Swapping side chains on a nanobody that targets a bacterial N-acetyltransferase

Target, an N-acetyltransferase from Flavobacterium (possibly one domain of it): MSTAKDTTFNVNEQQSRYELHVGEHTAIIDYIKKDDVLFMNHTEAPQALRGTGAAKKLVENALQHAANRGYKVVPNCSYVAKYITEHPEWQAVLADKTAM
Starting binder, a nanobody of 122 residues: QVQLVESGGGSAQPGGSLRLSCAVSGSTSSIIFVGWFRQAPGKQRELVARIYAAGDFPNYADSVKGRFTISRDNGWNTVYLQSNSLKPEDSAVYYCNVVLDTGDEMDVDNYWGQGTQVTVSS

Structure prediction before any mutation:
């Protein structure tokens, strides 16, 4: 991909979101953290990043960060929910009913 | 294609209960979410409760936590909303919703039922 060389993943704790910066564009996952559970409530990507693999990269990095930190995820936004549906290997990161 | 038919709406007294049902027909292999939204006159449609299918766990709006329970049958052919401790502010048209995976990177398909009225007397 022609945009990969300017790609930076960032955990923005002050704004409670994951960010993937690709050149001048930014894709995000907004979350609310309660204890060790991340409620991923909104995913947004500029149209310029559609079809480039950026959203996949953002979600993969976000889920990996959550797993490394021992967090559990509630995927309230459709893209993260869709991604985990399509990639069942990530089901272990999902919160259980008691965290809801 | 998914078809949704709600039932179980009606009138209730404050503190009463209603059980809503949604018959889901069509392919269920691509379901991401099934759930319930509601819309009162002059307000935007809002989430009430939904199940994330892959994780089989519910999520509730704060306004209904502890009072409403969403459930489904084993085959995802019926989705239920048990609505307890009803309040006048719960009065709305309740819509069944199914969100399907389209295969496109960022897109999903939303399907909506016709709606069923819930009226809680003041």
């Amino acid at each position: 991909m022609s945009t990969a060389k300017d790609t930076t993943f960032n955990v923005n704790e002050q704004q409670s979101r994951y960010e993937l910066h690709v050149g001048e564009h930014t894709a995000i996952i907004d979350y609310i953290k309660k204890d060790d559970v991340l409620f991923m409530n909104h995913t947004e990507a500029p149209q310029a990043l559609r079809g480039t693999g950026a959203a996949k990269k953002l979600v993969e990095n976000a889920l990996q960060h959550a797993a490394n930190r021992g967090y559990k995820v509630v995927p309230n936004c459709s893209y993260v929910a869709k991604y985990i549906t399509e990639h069942p290997e990530w089901q272990a990161v999902l919160a259980d009913k008691t965290a809801m | 294609q998914v078809q949704l038919v709600e039932s179980g709406g009606g009138s209730a007294q404050p503190g009463g209960s209603l059980r809503l049902s949604c018959a889901v027909s069509g392919s269920t292999s691509s379901i991401i979410f099934v759930g319930w939204f509601r819309q009162a006159p002059g307000k935007q449609r809002e989430l009430v409760a939904r199940i994330y299918a892959a994780g089989d766990f519910p999520n509730y709006a704060d306004s209904v936590k502890g009072r409403f329970t969403i459930s489904r049958d084993n085959g995802w052919n019926t989705v239920y909303l048990q609505s307890n401790s009803l309040k006048p502010e719960d009065s709305a048209v309740y819509y069944c919703n199914v969100v399907l995976d389209t295969g496109d990177e960022m897109d999903v398909d939303n399907y909506w039922g016709q709606g069923t009225q819930v009226t809680v007397s003041s």

Enzymes of this family move an acetyl group from acetyl-CoA onto an amine. The site used here centers on target residues 74 to 86, where a strand ends and a helix begins. It is flanked by helix residues Ala55 and Lys56 and by the chain's tail, from Leu94 to Met100. The surface mixes greasy patches with several lysines. All structures and binding effects described here were computed by a prediction model; none was measured in a laboratory.

Binder residues are numbered sequentially along the chain, not by an antibody scheme. In the starting design, CDR2 does much of the work. Its Tyr52 and Phe57 lie on target Pro75 and Leu94, while Arg50 and Asn59 hydrogen-bond to target Asn76. In CDR3, Asp101 and Asp107 form salt bridges with target Lys82 and Arg50. Each variant below was compared with the reference, meaning the best design so far.

The first variant was p.Ala54Pro/p.Glu105Asp/p.Met106Ile. In the reference, Ala54 in CDR2 only grazed target Thr85 and Gln91. In CDR3, Glu105 hydrogen-bonded to the backbone of target Gly51 and lay on Tyr79, and Met106 covered Arg50 and Tyr79. Logged p.Ala54Pro/p.Glu105Asp/p.Met106Ile. Predicted affinity for the target: much worsened. The model found no arrangement it trusted, and the reference stayed. Aspartate keeps the charge but is shorter, which may have cost the reach to Gly51, though the three swaps can't be separated.

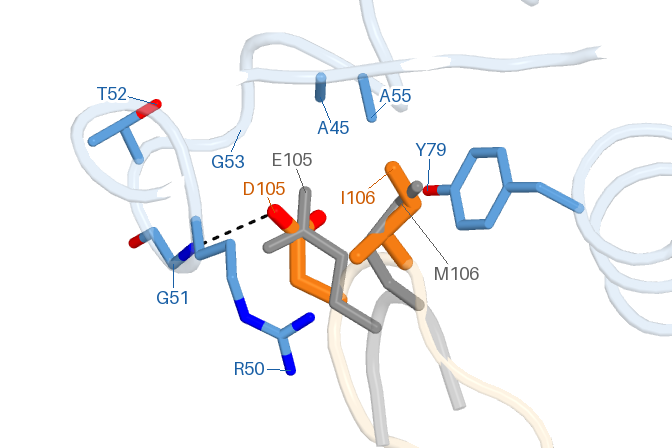
Close-up of p.Glu105Asp/p.Met106Ile, with old side chains gray, new ones orange and target residues, including Arg50, Gly51 and Tyr79, blue. The close-ups each come from a single predicted structure, whose polar contacts are dashed; a bond that most other predictions lack is treated as absent in the text.

Next came p.Asp56Ala, at a CDR2 position whose aspartate made only slight contact with target Lys97. If you make p.Asp56Ala in this binder, predicted binding to the target stays about the same, so the reference was kept. Ala56 had no lasting contact of its own. Nearby, Met106 picked up target Ala55 while Phe57 let go of Pro75. The aspartate was probably too loosely engaged for its charge to matter much.

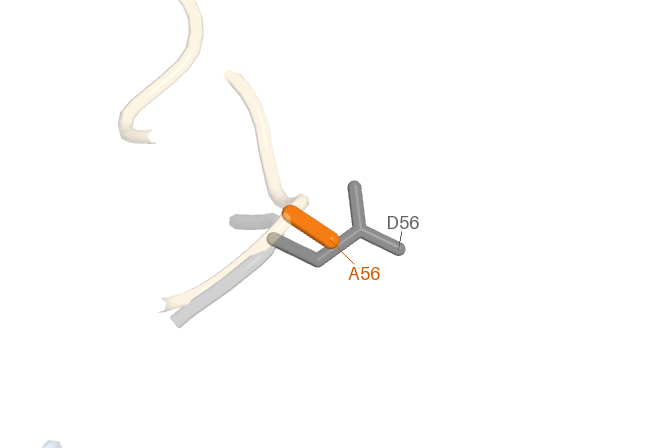
Close-up of p.Asp56Ala, where no target residue is close enough to be drawn.

The variant p.Tyr52His/p.Asn59Met/p.Asp107Tyr changed three working residues. Tyr52 lay on target Pro75, Ala81 and Leu94 and hydrogen-bonded to the backbone of Ala81. Asn59 hydrogen-bonded to Asn76 and touched Met100, and Asp107 held Arg50 through a salt bridge. Think of p.Tyr52His/p.Asn59Met/p.Asp107Tyr as a severe predicted downgrade to binding. No reliable pose emerged, and the reference stood. Losing the negative charge opposite Arg50 may have contributed, but the swaps came together.

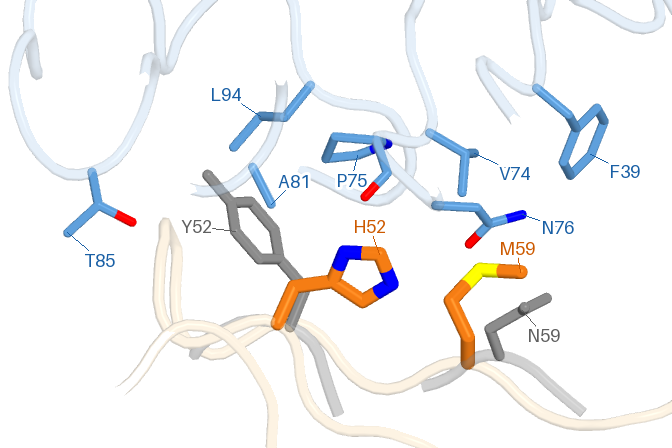
Close-up of p.Tyr52His/p.Asn59Met, with target residues including Pro75, Asn76, Ala81 and Leu94.

With p.Gly55Trp, a CDR2 glycine that brushed target Leu94 became the largest side chain available. After p.Gly55Trp, the predicted affinity for the target is about the same, and the reference was not replaced. Trp55 did settle on target Gln91 and Leu94, but Phe57 lost its contacts with Val74 and Pro75. The new surface was probably offset by what its neighbor gave up.

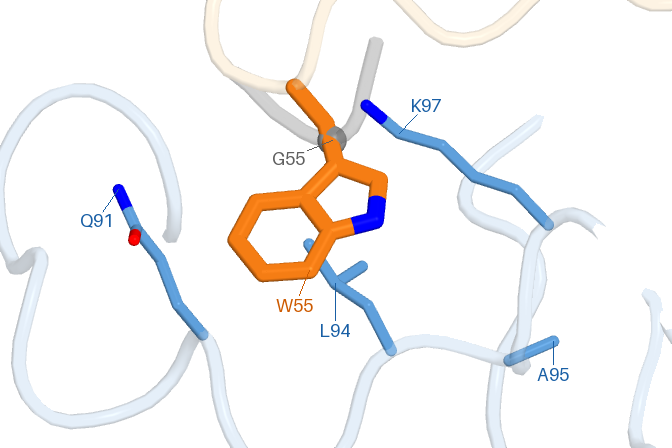
Close-up of p.Gly55Trp, with target residues Gln91, Leu94, Ala95 and Lys97.

The variant p.Phe57Asp altered a CDR2 aromatic that touched target Val74, Pro75, Leu94, Lys97 and Met100. Tried p.Phe57Asp; binding to the target drops steeply, per model. The reference held, and the variant had no dependable pose. This was a lone swap, so the loss belongs to it. A small charged side chain is a poor replacement for an aromatic ring on a largely greasy patch, even with a lysine close by.

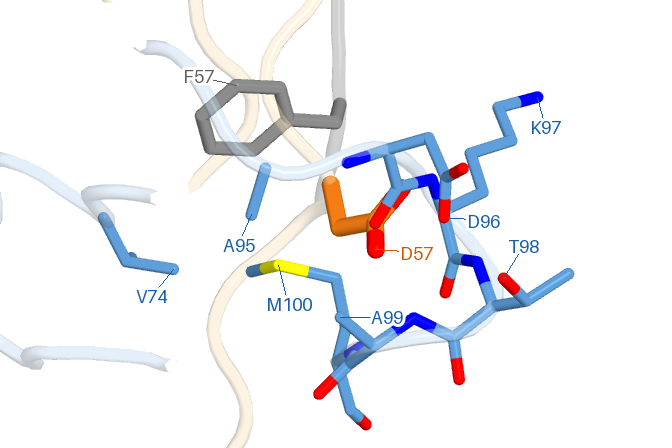
Close-up of p.Phe57Asp, laid onto the earlier design's pose, with target residues including Val74, Lys97 and Met100.

In p.Arg50Tyr/p.Asn59Tyr/p.Glu105Val, the residues replaced were Arg50, which hydrogen-bonded to the backbone of target Asn76; Asn59, bonded to Asn76 and touching Met100; and Glu105, with its Gly51 and Tyr79 contacts. p.Arg50Tyr/p.Asn59Tyr/p.Glu105Val is expected to weaken binding greatly, and the reference remained. The model could not place this variant with confidence. Valine cannot make the side-chain hydrogen bond that Glu105 made, one possible factor among three.

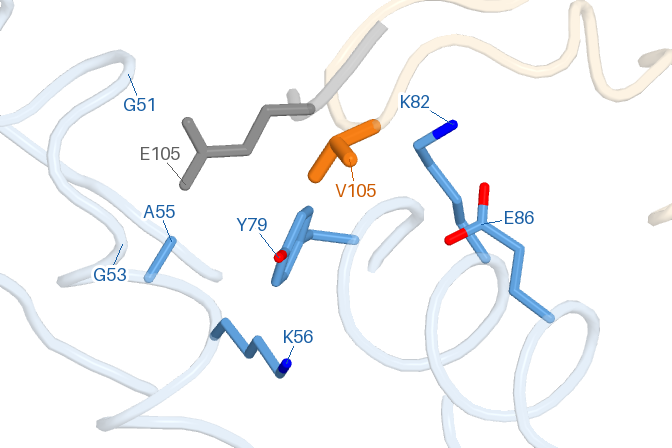
Close-up of p.Glu105Val, laid onto the earlier design's pose, with target residues including Gly51, Lys56, Tyr79 and Lys82.

The variant p.Phe57Trp/p.Asn59Asp/p.Glu105Asp touched the same three contact points: Phe57 on its greasy patch, Asn59 at target Asn76 and Met100, and Glu105 at Gly51 and Tyr79. Logged p.Phe57Trp/p.Asn59Asp/p.Glu105Asp. Predicted affinity for the target: much worsened. The reference was unchanged, and again no pose was trustworthy. Trp57 kept an aromatic ring, so its larger size may have been a poor fit, but either aspartate could equally be to blame.

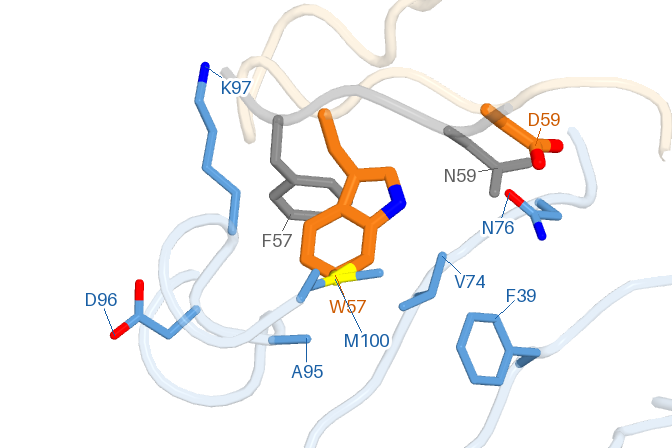
Close-up of p.Phe57Trp/p.Asn59Asp, with target residues including Val74, Asn76, Lys97 and Met100.

Next was p.Ala54Asp/p.Asp56Leu/p.Glu105Gln. Ala54 and Asp56 made only light contact, with target Thr85 and Gln91 and with Lys97 respectively, while Glu105 was bonded to Gly51 and lay on Tyr79. If you make p.Ala54Asp/p.Asp56Leu/p.Glu105Gln in this binder, predicted binding to the target goes down sharply. The reference carried on. With no confident pose, there are no new contacts to explain the result, and the swaps can't be told apart.

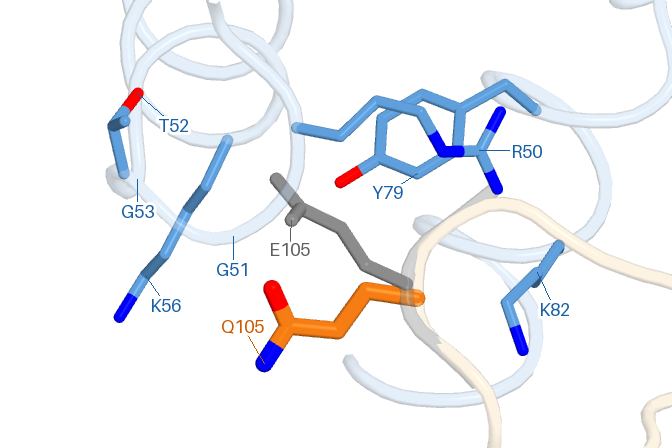
Close-up of p.Glu105Gln, laid onto the earlier design's pose, with target residues including Gly51, Lys56, Tyr79 and Lys82.

The variant p.Tyr52Ser/p.Asn59Tyr/p.Glu105Asp replaced Tyr52, which covered target Pro75, Ala81 and Leu94, along with the Asn59 and Glu105 contacts already described. Think of p.Tyr52Ser/p.Asn59Tyr/p.Glu105Asp as a large predicted downgrade to binding. The reference stayed, and the pose was unreliable. Serine is far too small to cover what a tyrosine covers, a plausible but unproven cause in this trio.

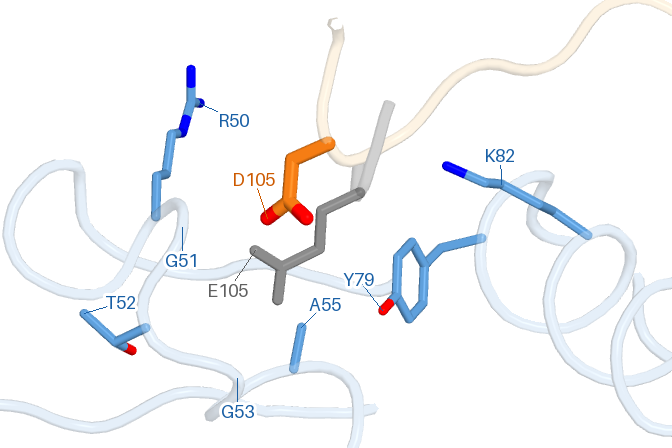
Close-up of p.Glu105Asp, with target residues including Gly51, Tyr79 and Lys82.

In p.Ala54Val/p.Gly55Ala/p.Gly103Lys, all three starting residues made only light contact: Ala54 with target Thr85 and Gln91, Gly55 with Leu94, and Gly103 with Lys82. After p.Ala54Val/p.Gly55Ala/p.Gly103Lys, the predicted affinity for the target is higher, and this variant became the new reference. Val54 now lay firmly on Thr85 and Gln91, Ala55 still grazed Leu94, and Lys103 had no steady contact. The backbone of Thr102 gained a hydrogen bond to Lys82. Valine's extra greasy surface may have helped, though the swaps were not separated.

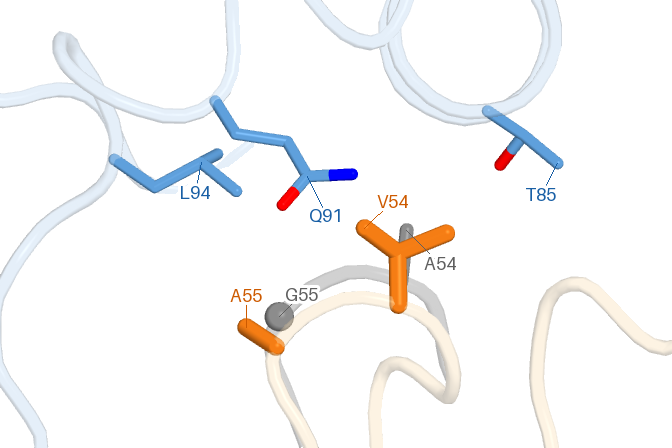
Close-up of p.Ala54Val/p.Gly55Ala, with target residues Thr85, Gln91 and Leu94.

From that reference came p.Phe33Tyr/p.Glu105Asp/p.Met106Ile. Phe33 in CDR1 lay on target Ala81, Glu105 hydrogen-bonded to the Gly51 backbone, and Met106 covered Ala45, Arg50, Ala55 and Tyr79. Tried p.Phe33Tyr/p.Glu105Asp/p.Met106Ile; binding to the target drops heavily, per model. The reference was kept. No pose could be relied on, so the contacts offer no explanation. The shorter aspartate is again a suspect, not a proven cause.

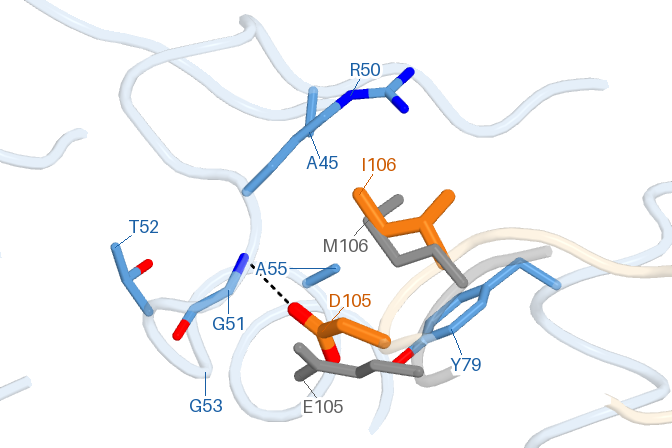
Close-up of p.Met106Ile/p.Glu105Asp, with target residues including Ala45, Arg50, Gly51 and Tyr79.

The variant p.Tyr52Phe/p.Asn59Phe/p.Glu105Tyr brought in three aromatics. Tyr52 lay on target Pro75, Ala81 and Leu94, with hydrogen bonds to the backbones of Ala81 and Thr85. Asn59 held Asn76 and touched Met100, and Glu105 held the Gly51 backbone. p.Tyr52Phe/p.Asn59Phe/p.Glu105Tyr is expected to improve binding, and it became the reference. Phe52 gave up its hydrogen bonds but added Ile84. Phe59 covered Val74, Pro75 and Asn76. Tyr105 spread over Ala55, Lys56, Tyr79, Lys82 and Tyr83 and hydrogen-bonded to the Tyr79 backbone. The likely benefit is broader aromatic contact, shared among the three swaps.

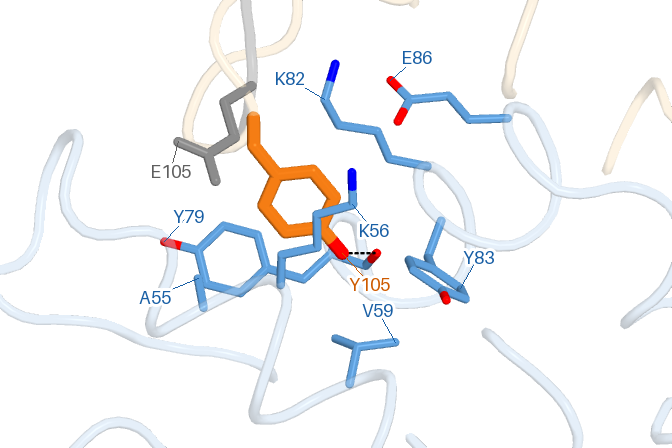
Close-up of p.Glu105Tyr, with target residues including Ala55, Lys56, Tyr79, Lys82 and Tyr83.

One of those swaps was then reversed alone, as p.Phe59Asn, removing the ring from target Val74, Pro75 and Asn76. Logged p.Phe59Asn. Predicted affinity for the target: much worsened. The reference stayed, and the model lost confidence in the pose. Asparagine offers little greasy surface for Val74 and Pro75. Yet the starting design tolerated Asn59, so the need for Phe59 seems to depend on the residues around it.

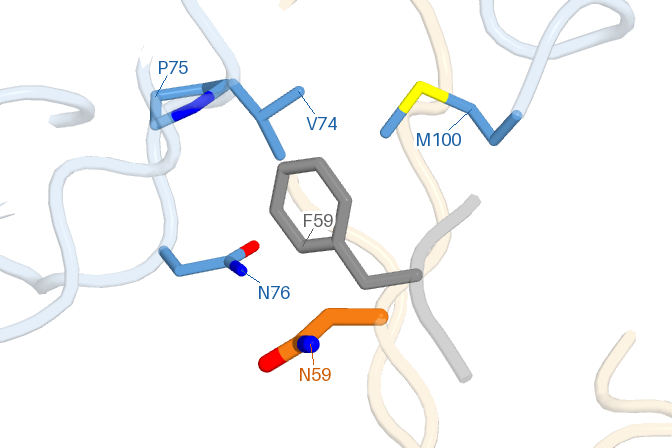
Close-up of p.Phe59Asn, with target residues Val74, Pro75, Asn76 and Met100.

Another reversal, p.Phe52Tyr, restored a hydroxyl to the ring lying on target Pro75, Ala81, Ile84 and Leu94. If you make p.Phe52Tyr in this binder, predicted binding to the target goes down, so the reference kept Phe52. Tyr52 gained hydrogen bonds to the Ala81 backbone and to Thr85 but lost Ile84. A polar group in a greasy spot may cost more than those bonds return.

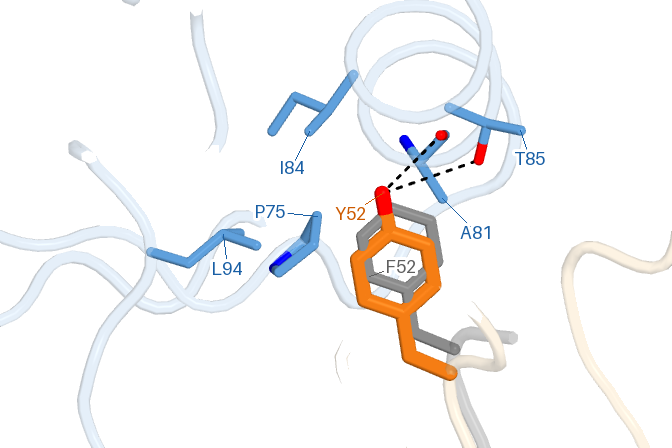
Close-up of p.Phe52Tyr, with target residues Pro75, Ala81, Ile84, Thr85 and Leu94.

The variant p.Phe57Ile/p.Thr102Ile/p.Tyr105His changed Phe57, now on target Val74, Ala95, Lys97 and Met100; Thr102, whose backbone bonded to Lys82; and the widely spread Tyr105. Think of p.Phe57Ile/p.Thr102Ile/p.Tyr105His as a predicted downgrade to binding. The reference remained. Ile57 merely skimmed Ala95, and His105 kept only a backbone hydrogen bond to Lys82, while Ile102 preserved its own. Lost aromatic surface is the likely reason, though the shares are unknown.

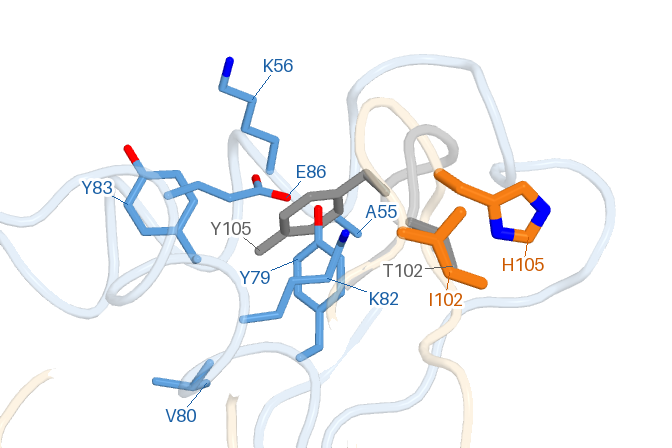
Close-up of p.Tyr105His/p.Thr102Ile, with target residues including Ala55, Lys56, Tyr79, Lys82 and Tyr83.

Position 102 was then changed alone, in p.Thr102Leu, with Thr102's backbone again bonded to target Lys82. After p.Thr102Leu, the predicted affinity for the target is lower, and the reference was retained. Leu102 kept that backbone bond, but neighboring Tyr105 lost its contacts with Tyr79 and Lys82. The bulkier, greasier side chain may have disturbed the loop.

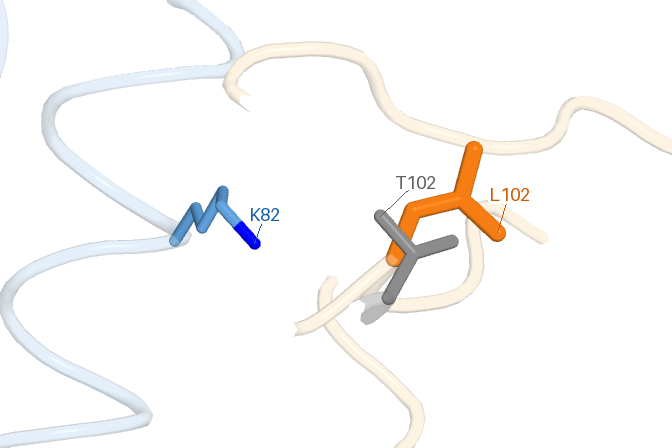
Close-up of p.Thr102Leu, with target residue Lys82.

In p.Met106Pro, the CDR3 methionine being replaced lay on target Ala45, Arg50 and Tyr79. Tried p.Met106Pro; binding to the target rises, per model, and the variant became the reference. Pro106 touched Ala55 and Tyr79, Phe57 regained Leu94, and Val108 regained Ser78, while Asp104 lost a salt bridge with Arg50. The contacts alone don't settle why this was better; proline's rigidity may help hold the loop in shape.

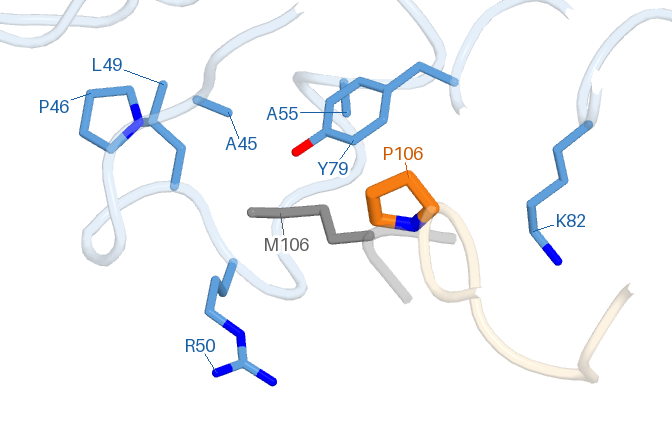
Close-up of p.Met106Pro, with target residues including Ala45, Arg50, Ala55 and Tyr79.

That variant was the best of the series, predicted to bind far better than the starting design, with a confident modelled interface. It carries p.Tyr52Phe/p.Ala54Val/p.Gly55Ala/p.Asn59Phe/p.Gly103Lys/p.Glu105Tyr/p.Met106Pro.

Final binder: QVQLVESGGGSAQPGGSLRLSCAVSGSTSSIIFVGWFRQAPGKQRELVARIFAVADFPFYADSVKGRFTISRDNGWNTVYLQSNSLKPEDSAVYYCNVVLDTKDYPDVDNYWGQGTQVTVSS

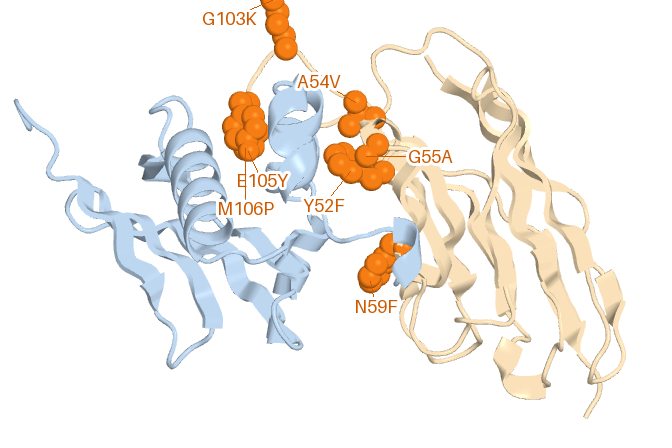
The whole final complex, with the target pale blue, the binder pale orange and the side chains that differ from the start shown as orange spheres.

What does this target want from a binder? The predictions favor aromatic side chains at CDR2 positions 52, 57 and 59, lying across target Val74, Pro75, Ala81, Leu94 and Lys97. At 52, phenylalanine was favored over tyrosine in a direct swap. At 57, phenylalanine is the safe choice: aspartate alone was heavily penalized, while tryptophan and isoleucine appeared only in losing combinations. At 59, phenylalanine mattered greatly once its neighbors had changed; tyrosine there failed only alongside other swaps, so it remains an open question.

In CDR3, the predictions favor a tyrosine at 105, able to cover target Ala55, Lys56, Tyr79, Lys82 and Tyr83. Aspartate, glutamine, valine and histidine all lost there, but always in company. Proline was favored over methionine at 106, and threonine over leucine at 102. Asp101, which pairs with target Lys82, was never varied. Arg50 and Asp107 were changed only within losing groups, so keeping them is prudent rather than proven.

At the CDR2 tip, valine at 54 and alanine at 55 came with a gain, but not in isolation. Positions 55 and 56 each tolerated a swap in the starting design, so they look like poor places to seek large gains. Above all, the predictions advise against putting a charge where Phe57 sits, and against assuming that an added hydrogen bond or a bigger side chain will pay for the contacts it displaces.